# Side-chain changes in a minibinder against a Spirulina TIGR03792 family protein

The target is a TIGR03792 family protein from Spirulina: MINEWLRFRVNPELREKFIQLDQEIWDGAIATAPGYLGKEVWLGESPDEVVVIVHWESYPLWKSVPQDLVDATEAEFSAQMGAENYQLLEGRGYSIRKLPHN

The starting design is a 93-residue minibinder: SKEVEAIIEAIRSAISQDLSFDERIELMVQFYRALKEAGLSKEELEELIERLKELAESSKNEEERSLLRRLVAIATFFKENGSKPPEYPIHFR

Here is the predicted structure of the unmutated complex.
């Protein structure tokens, strides 16, 4: 299992809008993609920070998402959010070595 | 414009069928691709956006209205940015 880890700076007045549009647009596009396991959204200490973590079964399945789907989805997101209101600061892949125990 | 009318007729034809979730996603992707290739003027994109909003308002199907509003957002992206690709793709390479 691997995580797609994305750190954003957002307009703090629009952080909730960013989270809602991310759910409506991005989850609406990729939730049925092969290997999609789910998403977490973390709030930073600063009101302008959001971390999005997408859980994938594997790196190849994550990278199998068609580029035209990615581009079309981001075009829609950008138009609705306003490109000046968010910025991807950092993206990383993290392999999950150990999950939480119950 | 004739190009705008052709695009609208293709969309009308596609949504006249009962589309599955995957078919709606594919229509969105095909629409993005068509606009990237067509190089519509700002005025043509404004016309297309108006026509798509009219289709959405006349629709009685909430899933169809939602799809048409997503197409409006894509056309708005091209009106604001031209053929320039999105700068911040969520899919990191």
């Amino acid at each position: 299992m691997i995580n797609e880890w994305l750190r954003f700076r957002v307009n703090p007045e629009l952080r909730e809008k960013f989270i809602q549009l991310d759910q409506e647009i991005w989850d609406g596009a990729i939730a049925t993609a092969p290997g999609y396991l789910g998403k977490e959204v973390w709030l930073g200490e600063s009101p302008d920070e959001v971390v999005v973590i997408v859980h994938w079964e594997s790196y190849p399945l994550w990278k199998s998402v068609p580029q035209d789907l990615v581009d079309a989805t981001e075009a829609e997101f950008s138009a609705q959010m306003g490109a000046e209101n968010y910025q991807l600061l950092e993206g990383r892949g993290y392999s999950i070595r150990k999950l939480p125990h119950n | 414009s004739k190009e705008v009318e052709a695009i609208i007729e293709a969309i009308r034809s596609a949504i006249s069928q009962d589309l599955s979730f995957d078919e709606r996603i594919e229509l969105m992707v095909q629409f993005y691709r068509a606009l990237k290739e067509a190089g519509l003027s700002k005025e043509e994109l404004e016309e297309l956006i108006e026509r798509l909003k009219e289709l959405a308002e006349s629709s009685k199907n909430e899933e169809e209205r939602s799809l048409l509003r997503r197409l409006v957002a894509i056309a708005t992206f091209f009106k604001e940015n031209g053929s320039k690709p999105p700068e911040y793709p969520i899919h990191f390479r």

The site includes a target helix running from Q67 to Q80, where acidic residues (D68, D71, E74, E76) lie among small alanines (A72, A75, A79). Nearby target strands and helices supply the hydrophobic L6, F8, W26, W62 and L88. The binder approaches with helix 2, helix 4 and its C-terminal loop.

All structures and binding outcomes here are computed predictions, not measurements. Each variant is built on and compared with the baseline, the best design up to that point.

## The two helices and the C-terminal loop

The first variant combines V29I, P86Y and Y88R, and the takeaway is that predicted binding deteriorates. In helix 2, I29 keeps target L69 but loses D68. In the loop, P86 rests against target D71, E74 and A75, whereas the tyrosine finds no lasting partner. R88 trades target L88 for a salt bridge to D71 and contact with E74. The lost packing may outweigh that bridge, and the starting design stays.

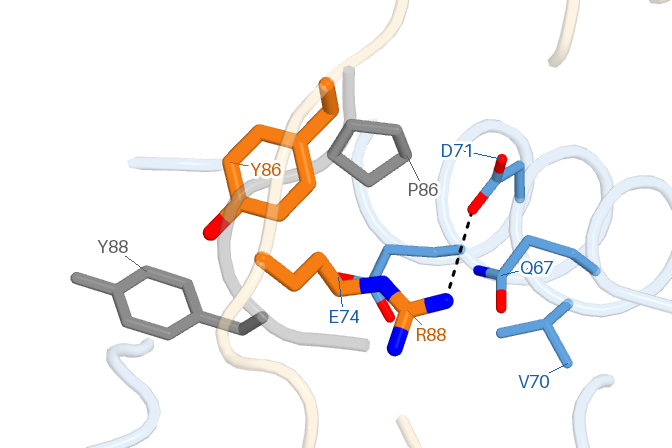
Y88R and P86Y near target Q67, V70, D71 and E74, with the old binder laid onto the new pose, old side chains gray, new ones orange and target residues blue. Throughout, dashed lines are the polar contacts of just the one model drawn; only those that persist from model to model count as bonds in the text.

Modeling suggests that, with E54A and R70S, the binder loses affinity, so neither is kept. Position 54, in helix 3, has no stable target contact in either form. In helix 4, R70 lies against target E76 and forms a salt bridge with it, while serine offers a hydrogen bond. Binder Y88 also gains target V70. The effects of the two changes cannot be separated here.

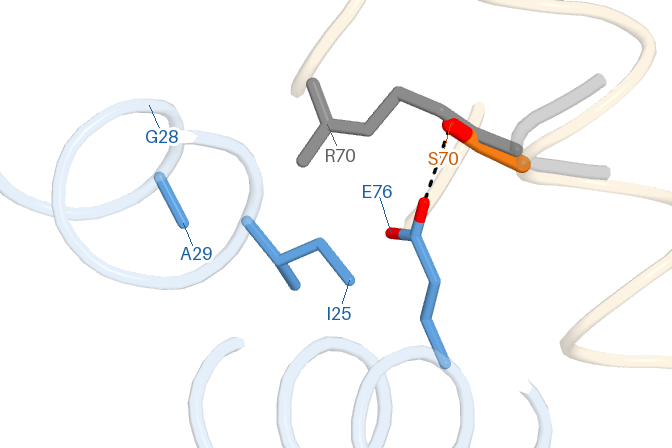
R70S with target I25, G28, A29 and E76.

The expected effect of I25L with Y88N is that binding gets stronger. In helix 2, L25 settles against target A29, which isoleucine only grazes. N88 gives up the tyrosine's packing against target L88, but further along the loop H91 gains target W26, and F92 moves from target G91 to W56 and V65. Either the helix fit or the rearranged loop could be responsible. Both changes enter the baseline.

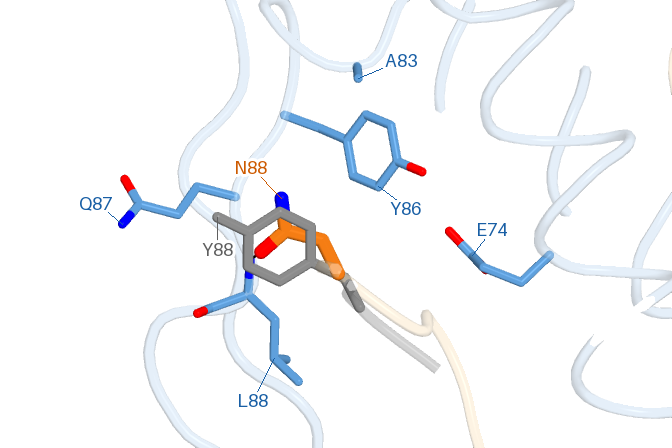
Y88N with target E74, Y86, Q87 and L88.

Bearing S66K, the binder is predicted to bind with about the same strength. Neither side chain at this helix 4 position holds on to the target. Binder F92 exchanges target W56, V65 and V70 for G91 and a backbone hydrogen bond to K63, suggesting that the loop has comparable alternative placements. The baseline is unchanged.

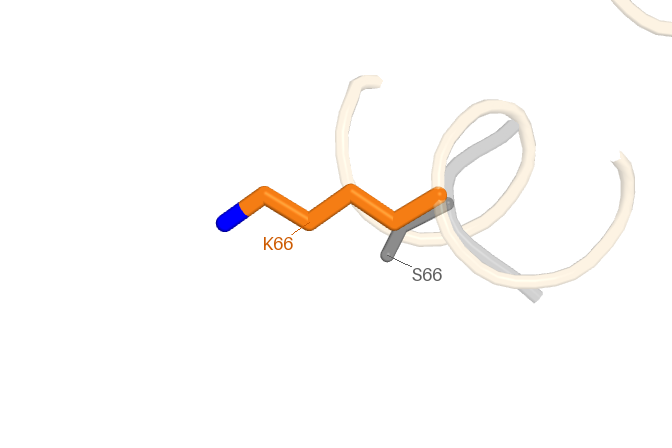
S66K, with no target residue near enough to draw.

V29I with R93W weakens modeled binding and is set aside. I29 again loses target D68. At the loop's end, tryptophan lies against target L6, W62, G91 and R92, replacing the arginine's contact with target L88 and backbone hydrogen bond to K63. Both variants containing V29I fare worse, which casts suspicion on it without isolating it.

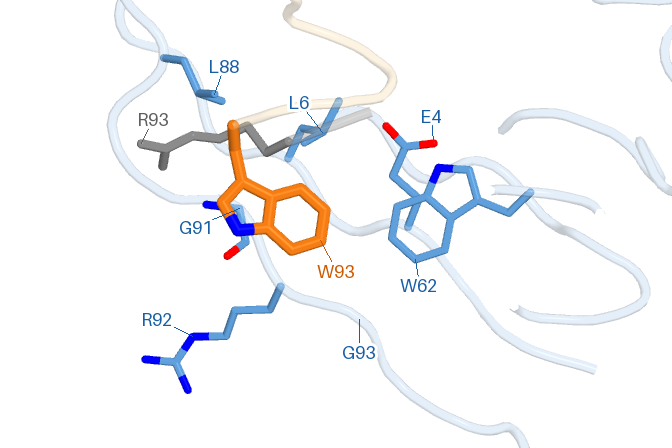
R93W with target L6, W62, L88, G91 and R92.

## Helix 4 and its neighbors at the interface

For A73V, P89D and I90T together, the takeaway is that predicted binding deteriorates sharply. The variant cannot be placed reliably, so only the baseline's contacts offer clues. There, A73 sits against target E76, P89 makes little contact, and I90 nestles among target F8, F18, W26 and F77. A smaller, polar threonine may fill that aromatic pocket poorly, valine may crowd the helix, and aspartate may repel target E74. None is kept.

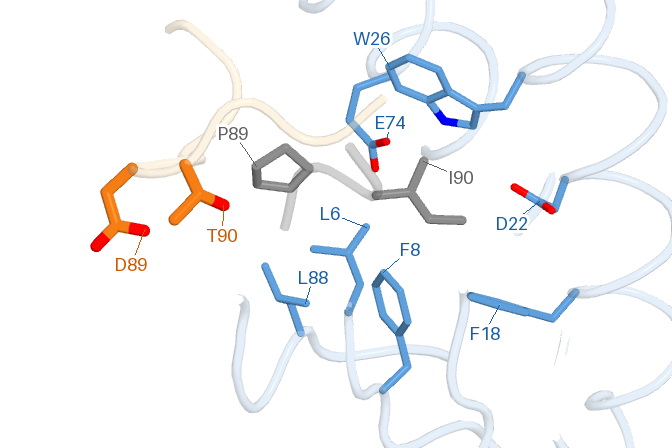
I90T and P89D laid onto the earlier pose, near target F8, F18, W26, E74 and L88.

Modeling suggests that F77K alone costs the binder much of its affinity. In helix 4, F77 covers target A75 and S78, and with lysine no dependable binding arrangement emerges. A broad ring probably suits these small side chains far better than a flexible, charged chain does. The baseline keeps phenylalanine.

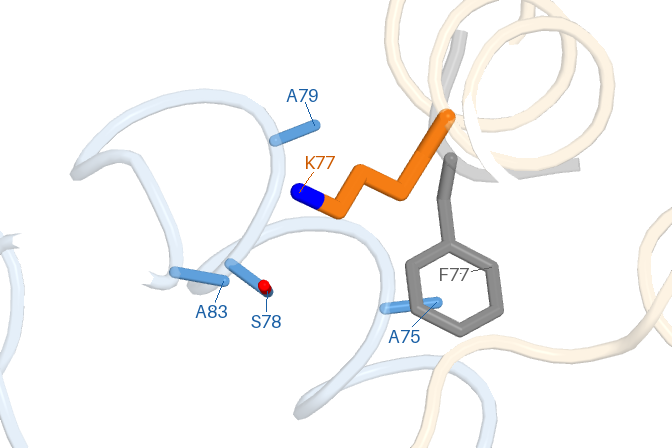
F77K with target A75, S78, A79 and A83.

The expected effect of F77L with N88D is that binding gets much weaker, and the pair is dropped. The binder's position is again uncertain. Leucine is hydrophobic but may not cover target A75 and S78 as the ring does, while aspartate adds negative charge where N88 skims target E74. Either could contribute.

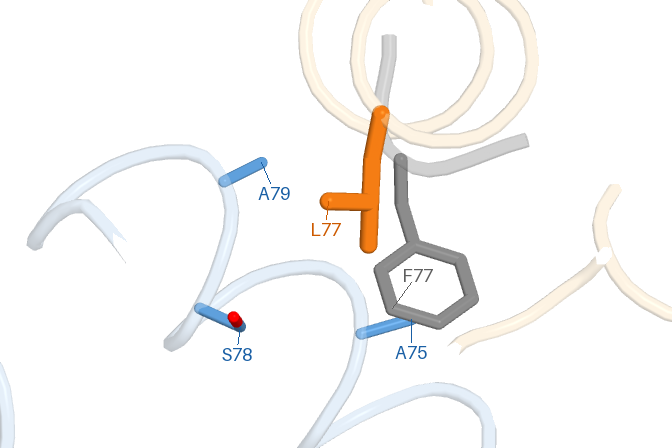
F77L with target A75, S78 and A79.

Bearing Y32V and F77Y, the binder is predicted to bind far less strongly, so the baseline stands. No trustworthy complex results. In helix 2, Y32 spans target D71, A72 and A75, a reach that valine probably lacks. Tyrosine at 77 preserves the ring but adds a hydroxyl, whose own effect is unresolved.

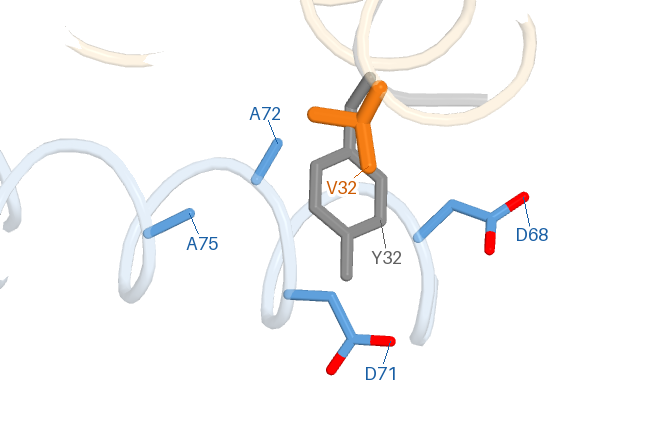
Y32V with target D68, D71, A72 and A75.

Together, A73L, F77A and F92L greatly weaken predicted binding and are discarded. The new contacts cannot be established. The changes add bulk against target E76, remove the ring over target A75 and S78, and shrink a loop residue lodged among target W26, I30, W56 and W62. Every replacement of binder F77 accompanies a large loss, though only F77K isolates the position.

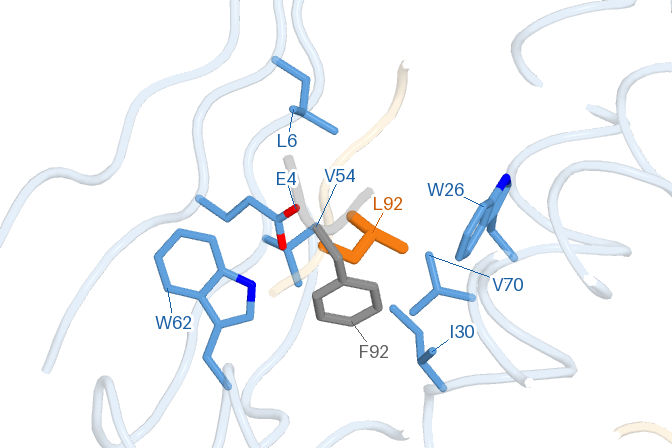
F92L with target L6, W26, I30, W62 and V70.

## The C-terminal loop and the target's aromatic pocket

For P89A, I90R and H91N, the takeaway is that predicted binding improves. A89 rests on target E74. R90 keeps the isoleucine's contact with target W26, reaches L6 and forms a salt bridge with D22, despite the like charge of target K39 nearby. N91 leaves the histidine's partners, target L6 and W26, to hydrogen-bond with Q67. Arginine plausibly suits the pocket because its long stem can pack while its tip pairs with an acid, although its contribution is not isolated. All three changes join the baseline.

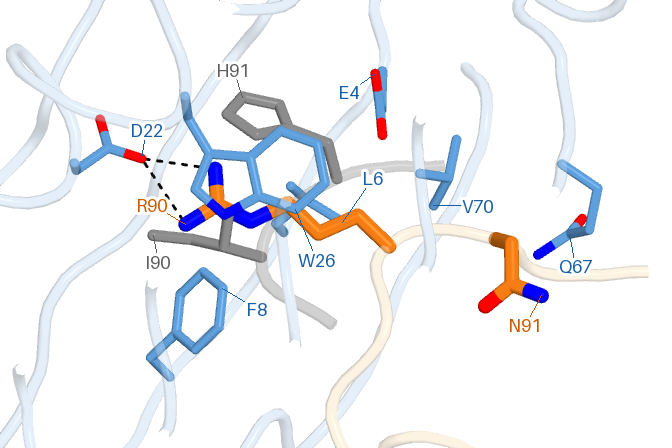
I90R and H91N near target L6, D22, W26 and Q67, with the old binder laid onto the new pose.

Modeling suggests that, with F92L alone, the binder roughly retains its affinity. F92 contacts target E4, L6, W62, G91 and R92, whereas leucine only brushes target W62, K63 and Q67. The ring's extensive contacts thus appear dispensable in this baseline, although F92 is retained.

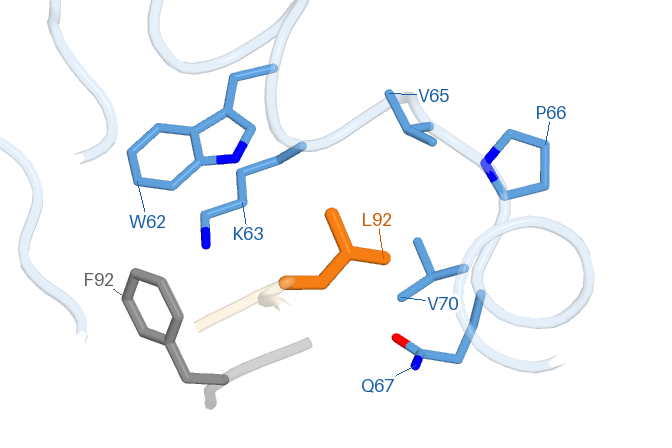
F92L near target W62, K63 and Q67, with the old binder laid onto the new pose.

The expected effect of P86S with F92Y is that binding gets neither stronger nor weaker. Serine loses the proline's contact with target D71 but hydrogen-bonds to E74. Y92 hydrogen-bonds to target E4 and shifts toward W56, V65 and V70. New polar contacts may offset those surrendered, and neither change is adopted.

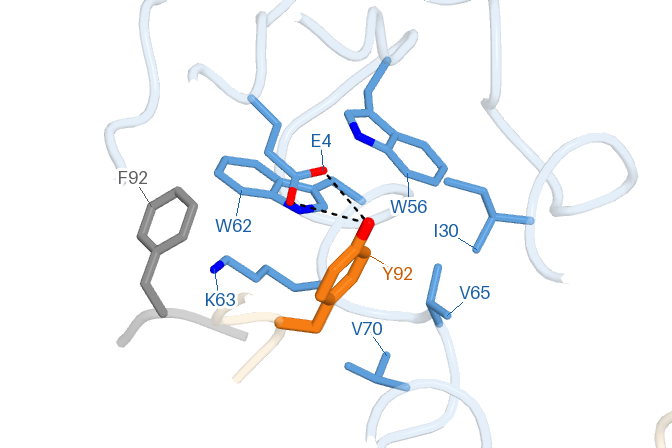
F92Y near target E4, W56, W62, V65 and V70, with the old binder laid onto the new pose.

## Packing across the helices and loop

Bearing A73I, the binder is predicted to bind far less strongly, so alanine stays. Isoleucine keeps target E76 and adds Q80, while binder T76 loses target A79 and binder F21 gains target G28. The added bulk may shift the closely fitted helices. This reading agrees with the large losses in the variants containing A73V and A73L.

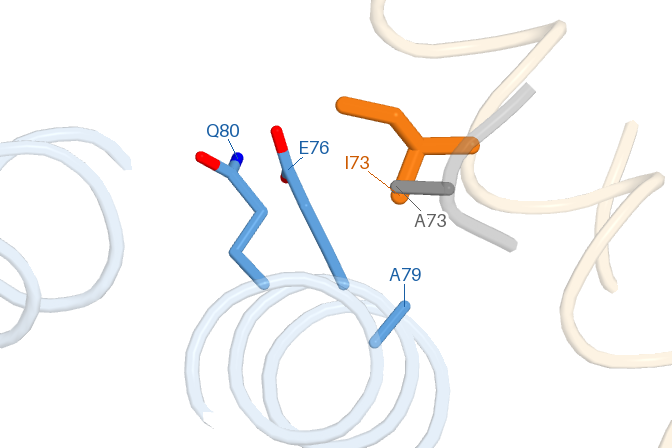
A73I with target E76, A79 and Q80.

Y32R with R90Y greatly weakens modeled binding and is not kept. The variant has no reliable placement. It removes both the ring lying over target D71, A72 and A75 and the charge paired with target D22. Both replacements of binder Y32 accompany large losses, but each comes with a second change.

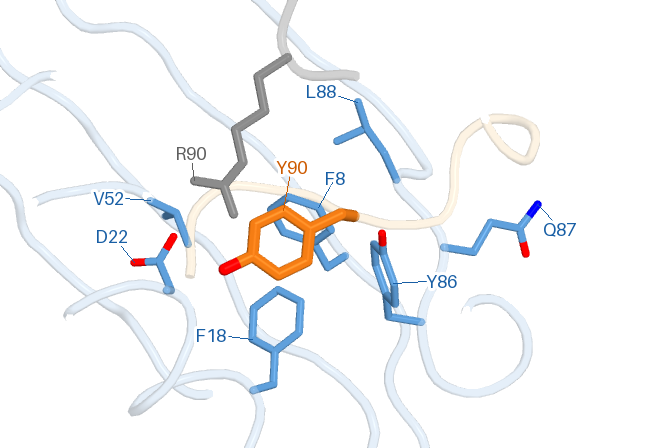
R90Y laid onto the earlier pose, near target F8, F18, D22 and Y86.

For N88Y with R90I, the takeaway is that predicted binding deteriorates. In this baseline, N88 lies along target Y86, Q87 and L88 and hydrogen-bonds to that strand's backbone, whereas tyrosine makes no lasting contact. I90 touches target E74 in place of L6, W26 and D22. Restoring these starting residues apparently releases the loop's polar anchors, so N88 and R90 remain.

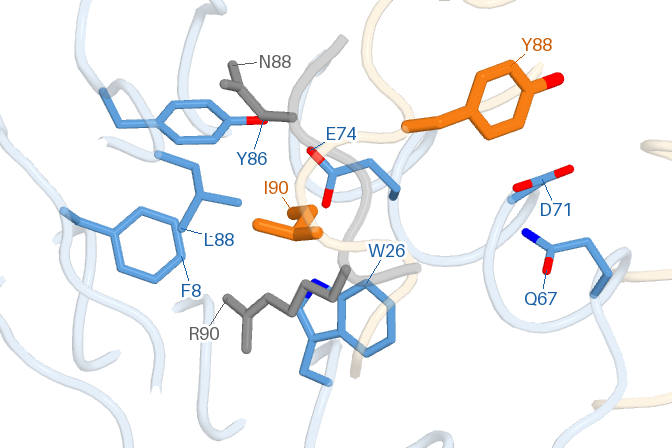
R90I and N88Y with target F8, W26, E74, Y86 and L88.

## Helices 2 and 4 around target E76

Modeling suggests that, with S66K and R70S, the binder gains affinity, and both enter the baseline. Position 66 still has no steady partner, and S70 replaces the salt bridge to target E76 with a hydrogen bond. These contacts do not explain the gain. On earlier baselines, S66K alone is neutral and R70S with E54A is unfavorable, so the surrounding sequence appears to matter.

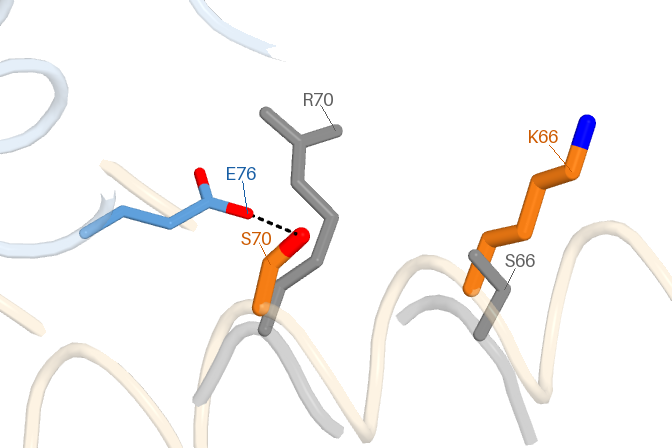
R70S and S66K with target E76.

The expected effect of E62P is that binding stays about the same. Neither glutamate nor proline engages the target from this helix 4 position. Proline often disrupts helices but seems tolerated here. The baseline keeps E62.

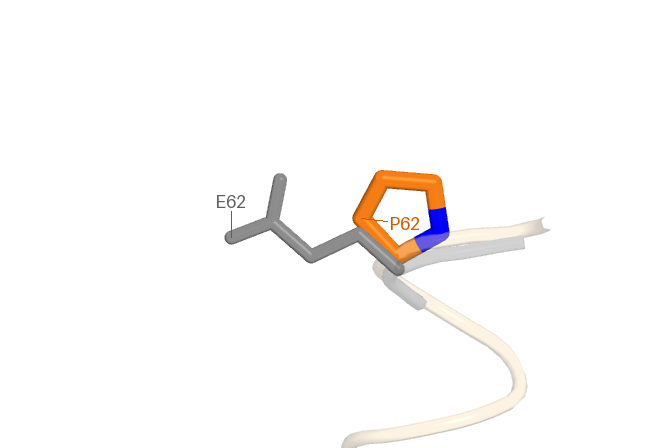
E62P, with no target residue near enough to draw.

Bearing M28K, the binder is predicted to bind more strongly. In helix 2, methionine only grazes target L69, A72, T73 and E76, whereas lysine forms a salt bridge with E76. It plausibly supplies the positive partner that this acid lacks after R70S. Binder F21 also gains target G28, and binder N91 gains target V70. The change is kept.

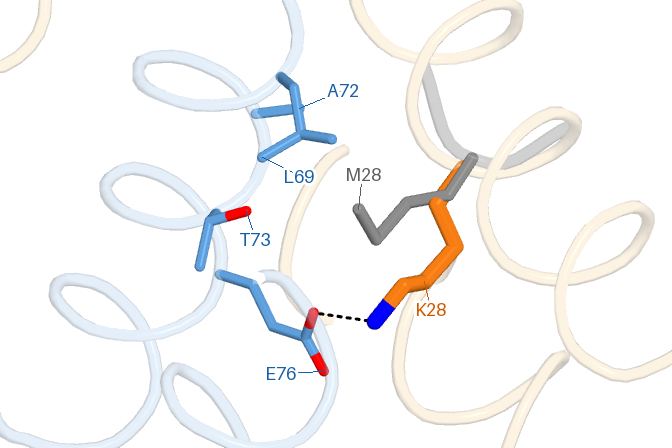
M28K with target L69, A72, T73 and E76.

## The interface as a whole

The best design carries I25L, M28K, S66K, R70S, Y88N, P89A, I90R and H91N, and its predicted binding is far better than that of the starting design.

Its sequence is: SKEVEAIIEAIRSAISQDLSFDERLELKVQFYRALKEAGLSKEELEELIERLKELAESSKNEEERKLLRSLVAIATFFKENGSKPPENARNFR

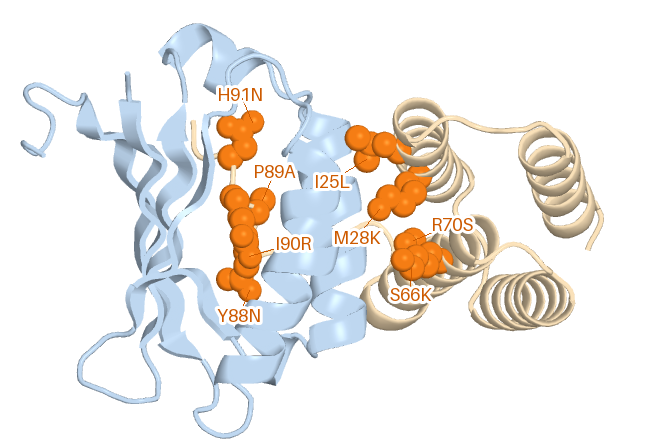
The final complex, with the target pale blue, the binder pale orange and side chains that differ from the start as orange spheres.

Along the target's Q67–Q80 helix, the predictions favor close packing bordered by positive charge. Binder F77 and a small A73 have direct support from single changes, while the case for aromatic Y32 rests on combined ones. Binder K28 pairs with target E76. Binder R33 and K36 pair with target D68, though neither is varied.

In the loop, the predictions favor an asparagine at 88 that can hydrogen-bond to the target strand, together with an arginine at 90 that reaches past hydrophobic residues to target D22. Binder position 92 accepts leucine or tyrosine, and positions 62 and 66 tolerate the changes tried.

The predictions argue against bulk at binder position 73, replacement of F77 or Y32 and, more tentatively, isoleucine at 29 or acidic residues at 88 and 89.